# Nanobody mutations against a nucleoside 2-deoxyribosyltransferase

Target, the nucleoside 2-deoxyribosyltransferase of Candidatus Pacearchaeota: MKIQLAYKFTGENKEELQEILQKVIELLRDKGHETYAPIFDFSYEGKTKEEIYTGTLDKLDESDAMFVLIRGEEKSEGMLVELGYAIAKKKKIILAIKKGIESRTRYYAQIIIEFRDIPDMLNKLKKLEIR

Starting nanobody (VHH): QVQLVESGGGLVQAGGSLRLSCTASGYLLRRNDMAWYRQAPGKERELVAAILLDGSTVYADSVKGRFTISRDNTKNTVSLQMDSLKPEDTAVYYCNAGPIVVGGGSAKNFWGQGTQVTVSS

The site centred on the target strands Ile111–Glu114 and Leu128–Arg131. Numbering is sequential along each chain, not by an antibody scheme. All structures and effects on binding were computed with a model, not measured.

In the binder's CDR2, Thr57 and Tyr59 formed backbone hydrogen bonds with target Arg131 and Glu129, while Leu52, Asp54 and Ser56 gathered around target Lys92. Framework Asp61 and Lys64 made salt bridges to target Lys31 and Glu129. In CDR3, Ile100 and Val102 paired with the target backbone along Gln110–Ile112.

## Round 1: Y59P

Proline replaced CDR2 Tyr59, the backbone partner of target Glu129. The modelled interaction got weaker, and tyrosine stayed. Pro59 held no steady contact, the binder shifted, and its Leu52 and Ser56 let go of target Lys92. Proline lacks an amide hydrogen and restricts the backbone, which probably spoiled the strand pairing.

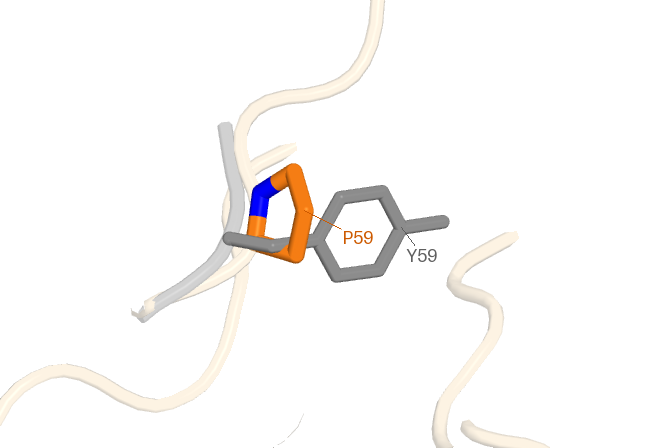
Y59P, with the old binder overlaid on the new pose, the old side chain gray and the new one orange; target residues, blue in other close-ups, are too distant to appear. Each close-up shows one of several predicted models, with close polar atoms joined by dashes; the description keeps to bonds found in a majority of the models.

## Round 2: T57I+V101I

Isoleucine replaced both CDR2 Thr57, bonded to the backbone of target Arg131, and CDR3 Val101, which lay against target Ile112. The pair was inferior by the score and was dropped. Both contacts survived and Ile101 also reached target Glu114, but binder Ile100 lost its hold on target Gln110 and Ile111. Extra bulk may have displaced CDR3, though neither mutation was tested alone.

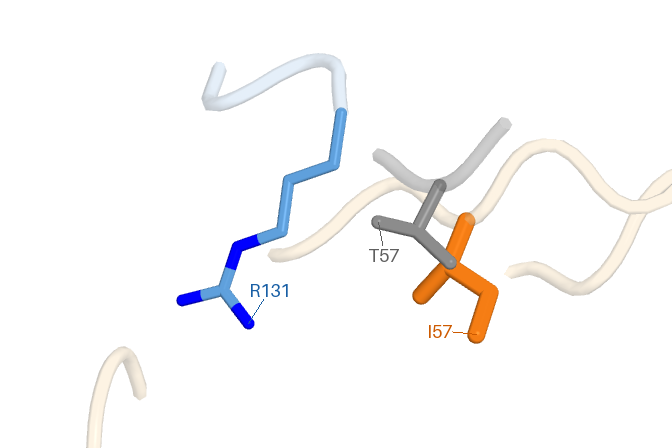
T57I beside target Arg131.

## Round 3: A107P

CDR3 Ala107, which had no steady target contact, became proline. By the model, this design was more likely to bind, and it became the best design so far. Pro107 only grazed target Tyr107, so contacts explain little. The ring may have stiffened the loop in a useful shape.

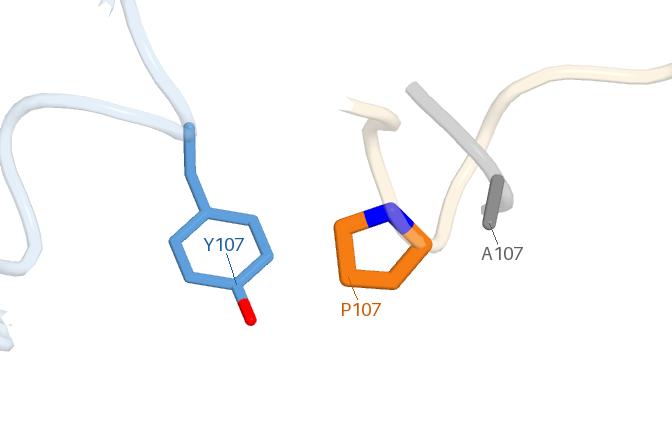
A107P near target Tyr107, with the old binder overlaid on the new pose.

## Round 4: D33H

In CDR1, Asp33 just brushed target Gln110 and was changed to histidine. The modelled interaction weakened, so the mutation was discarded. His33 rested more fully against Gln110, and the contacts do not explain why that was unfavorable.

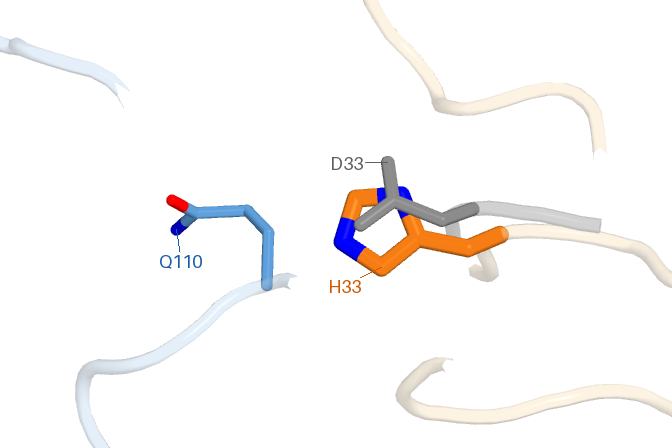
D33H beside target Gln110.

## Round 5: D33S

The same binder Asp33, at the fringe of target Gln110, next became serine. The result was about level by the score, and aspartate remained. Ser33 had no lasting contact, suggesting that neither the negative charge nor the light touch on Gln110 contributed much.

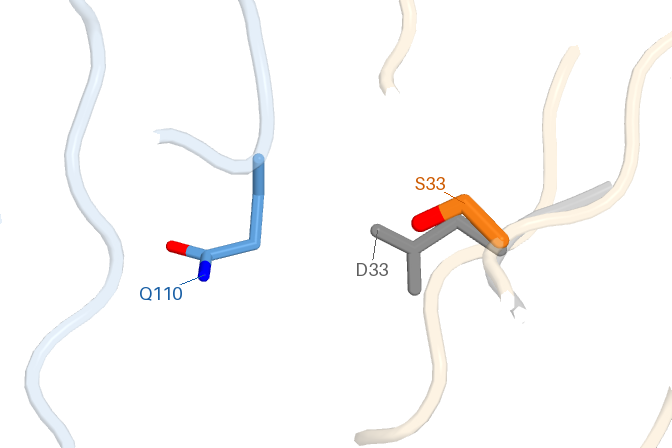
D33S with target Gln110.

## Round 6: G105T+S106F

CDR3 Gly105 and Ser106, neither in steady contact with the target, became threonine and phenylalanine. The modelled interaction got stronger, and both were carried forward with A107P. Binder Thr105 and Gly103 gained hydrogen bonds from their backbones to target Glu114, and Pro107 settled against target Ile112. Phe106 had no stable partner in this structure. The loop may have seated better, but the credit cannot be divided between the mutations.

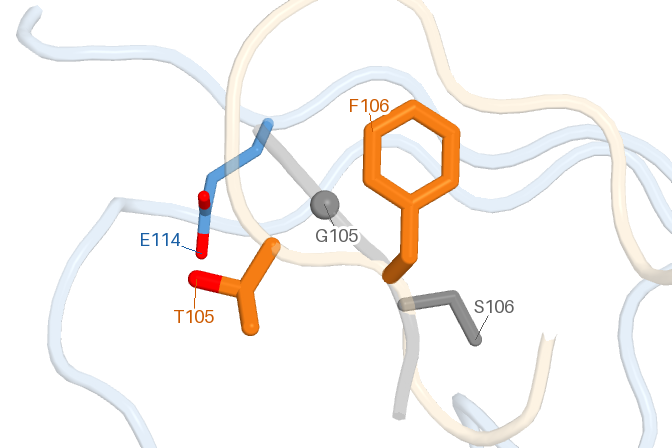
G105T+S106F with target Glu114.

## Round 7: I100L

Leucine replaced CDR3 Ile100, which leaned on target Ile111 and shared backbone bonds with target Gln110 and Ile112. The design was far less likely to bind, by the model, and was set aside. Leu100 kept all those contacts, and binder Leu52 parting from target Gln110 hardly explains so large a drop. Isoleucine branches at its β-carbon and favors extended backbones, which may have mattered in this paired strand.

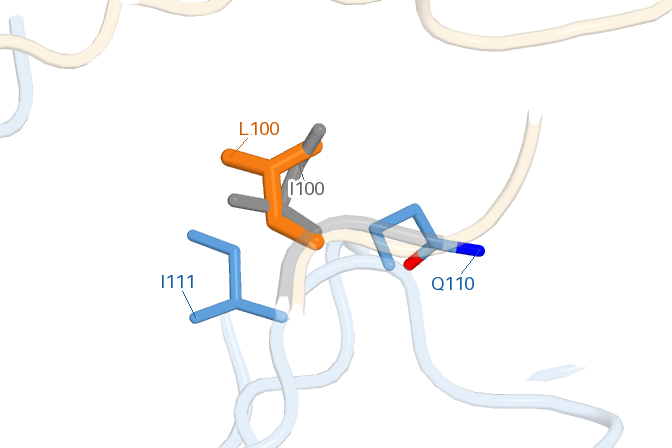
I100L beside target Gln110 and Ile111.

## Round 8: K108Y

CDR3 Lys108, without a regular partner on the target, was mutated to tyrosine. This proved superior by the score and joined the best design so far. Tyr108 lay against target Tyr107, and binder Phe106 now met target Arg106 and Tyr107. The bonds from binder Gly103 and Thr105 to target Glu114 disappeared. A cluster of aromatic rings on this target helix plausibly outweighed that loss.

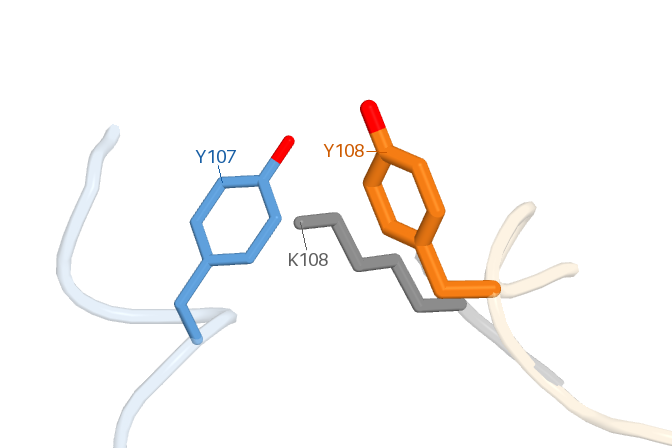
K108Y beside target Tyr107.

## Round 9: G103W

CDR3 Gly103, whose backbone now hydrogen-bonded to target Lys99, became tryptophan. The modelled interaction got much weaker, and glycine was retained. Trp103 lay on target Lys124 instead, while binder Val102 lost both Lys124 and its backbone bond to target Glu114. The large ring probably crowded the end of the paired strand.

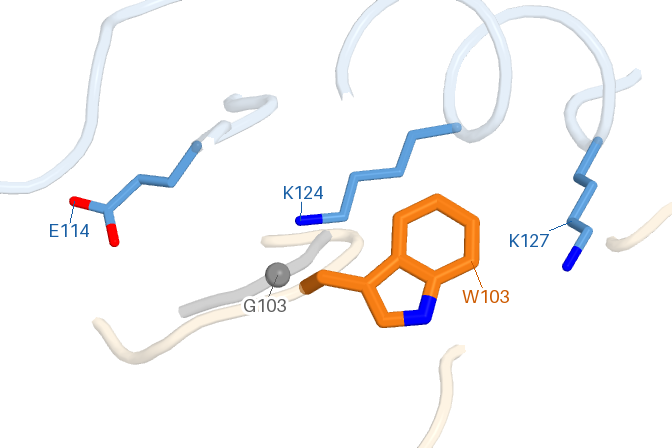
G103W among target Glu114, Lys124 and Lys127.

## Round 10: G103R

Arginine was then tried in place of binder Gly103, the partner of target Lys99. By the model, binding became far less likely, and the mutation was dropped. The binder could not be placed reliably, so no contacts could be read. Nearby target lysines might repel arginine, but a need for glycine's small size or flexibility would also account for the tryptophan result.

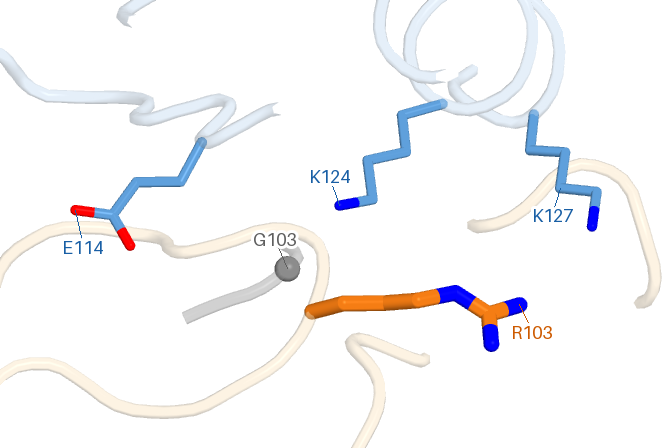
G103R with target Glu114, Lys124 and Lys127.

## Round 11: F106I

CDR3 Phe106, which spanned target Arg106, Tyr107 and Ile112, was exchanged for isoleucine. The variant was inferior by the score to the best design so far. Ile106 reached only Ile112. It was still hydrophobic, but apparently too short to cover the helix as well.

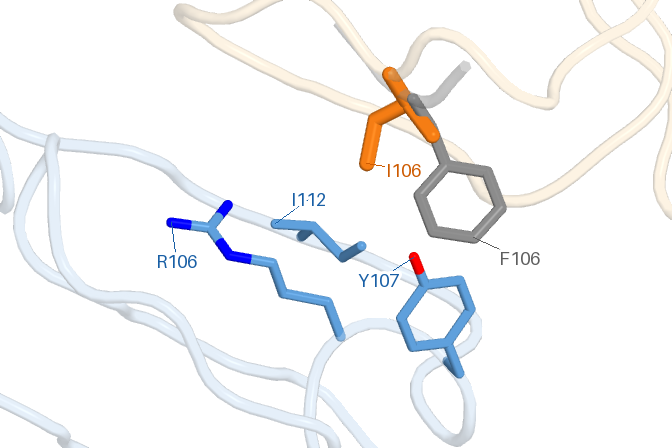
F106I with target Arg106, Tyr107 and Ile112.

## Round 12: F106N

Asparagine next replaced binder Phe106 over the same target patch. The modelled interaction weakened sharply, and phenylalanine stayed. Asn106 made no persistent contact, probably because a short polar amide offered little to this largely nonpolar surface.

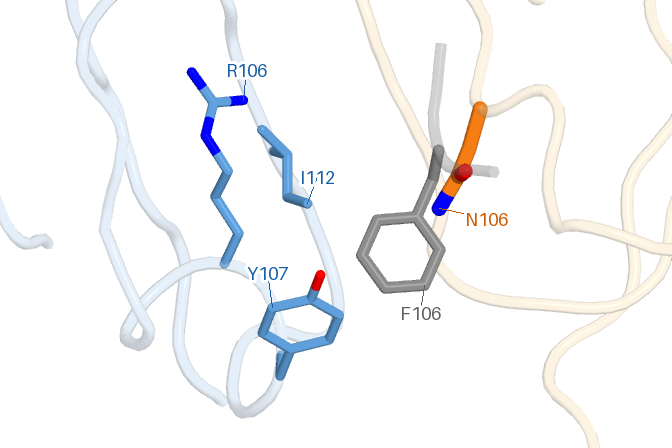
F106N with target Arg106, Tyr107 and Ile112.

## Round 13: V58R

CDR2 Val58, nestled among target Ile111, Leu128 and Ile130, became arginine. By the score this was far inferior, and it was not kept. Arg58 only skimmed target Arg131, and the binder moved: its Leu52, Asp54 and Ser56 lost target Lys92, which formed a salt bridge with binder Asp33 instead. The hydrophobic patch likely could not bury a long, charged side chain.

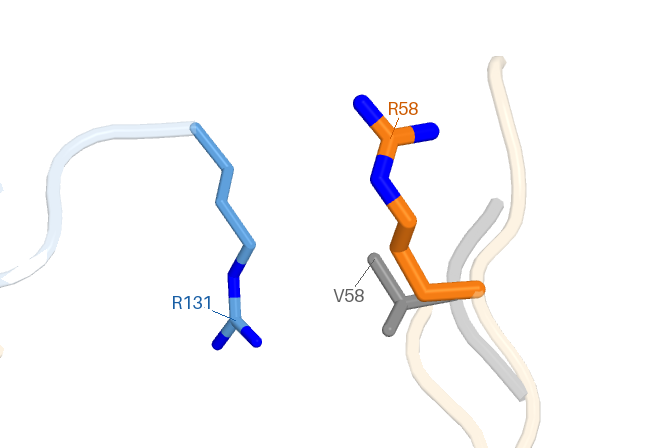
V58R near target Arg131, with the old binder overlaid on the new pose.

## Round 14: V58L

Leucine took the place of binder Val58 against target Ile111, Leu128 and Ile130. The model made this design less likely to bind, so valine remained. Leu58 touched the same residues, but the salt bridge from binder Asp61 to target Lys31 was lost. That bridge had also vanished in round 6 and returned in round 8, both gains, so valine's compact, β-branched shape seems the better explanation.

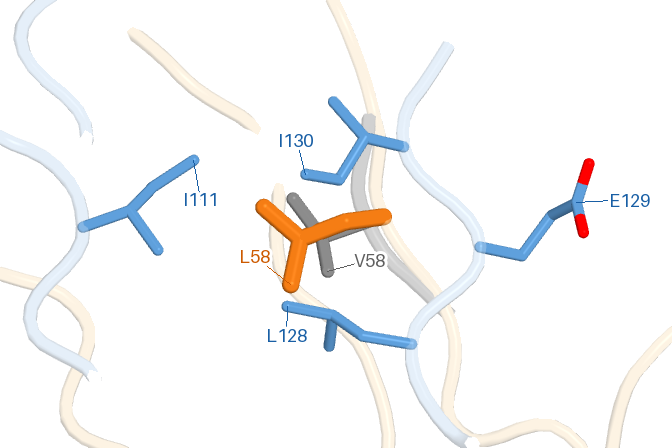
V58L with target Ile111, Leu128, Glu129 and Ile130.

## Round 15: F106D

Binder Phe106, lying across target Arg106, Tyr107 and Ile112, was changed to aspartate. A much weaker modelled interaction followed, leaving the best design so far unchanged. Asp106 found no steady partner, not even the oppositely charged Arg106. As with asparagine, losing the broad nonpolar ring was the likely cost.

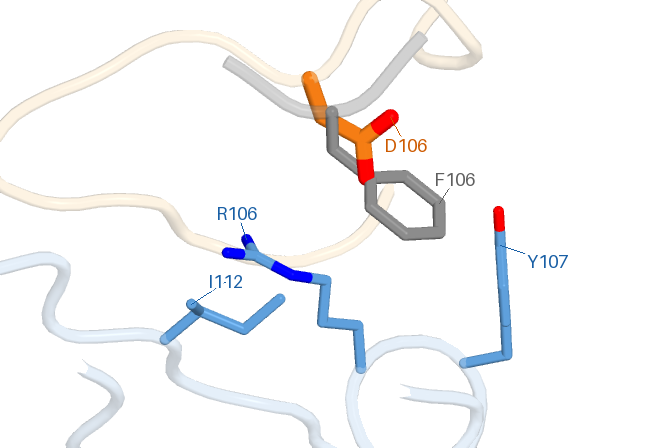
F106D with target Arg106, Tyr107 and Ile112.

## Round 16: V101S+G103S

Serine replaced both CDR3 Val101, which rested on target Ile112, and Gly103, bonded to target Lys99. The pair was far inferior by the score and was discarded. Ser101 scarcely reached Ile112, and Ser103 hydrogen-bonded to target Lys124. Binder Val102 lost its bond to target Glu114, and Phe106 left the target helix. Either mutation could have unsettled the loop, and their effects were not separated.

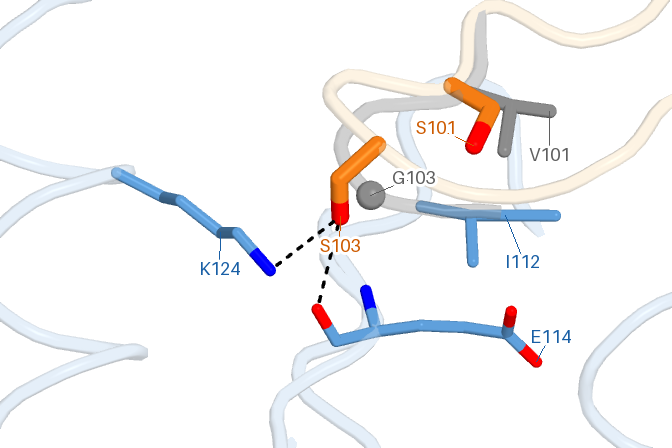
V101S+G103S with target Ile112, Glu114 and Lys124.

## A107P+G105T+S106F+K108Y

The best design overall came from round 8: QVQLVESGGGLVQAGGSLRLSCTASGYLLRRNDMAWYRQAPGKERELVAAILLDGSTVYADSVKGRFTISRDNTKNTVSLQMDSLKPEDTAVYYCNAGPIVVGGTFPYNFWGQGTQVTVSS

By the model, it was far more likely to bind than the starting nanobody, and its interface was predicted with confidence.

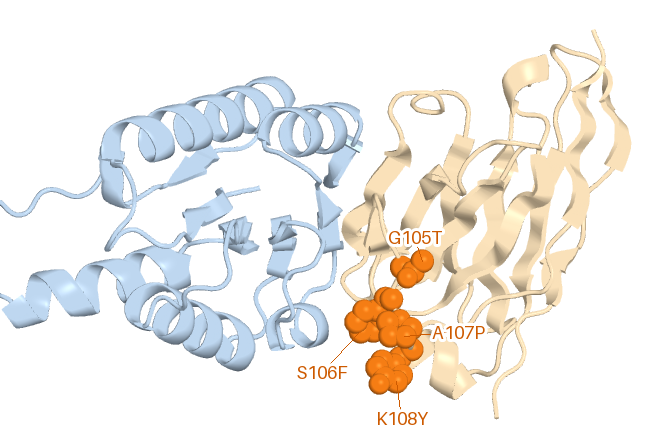
The final complex, with the target pale blue, the binder pale orange and side chains that differ from the start as orange spheres.

## What the predictions favor

The predictions favored backbone pairing with the target's strands through binder positions 57–59 and 100–102, supported by compact hydrophobic side chains. Val58 suited target Ile111, Leu128 and Ile130, while Ile100, Val101 and Val102 covered target Ile111–Ile113. Even leucine was disfavored at 58 and 100, which suggests keeping β-branched residues there. Salt bridges from binder Asp54, Asp61 and Lys64 bordered this core, though those positions were never varied.

Further along CDR3, the model preferred glycine at 103, proline at 107, and aromatic rings at 106 and 108 facing target Arg106 and Tyr107. Binder Thr105 was never tested alone and ended without a steady contact. The predictions argued against proline at binder position 59, arginine at 58, histidine at 33, bulky residues at 103 and short polar ones at 106.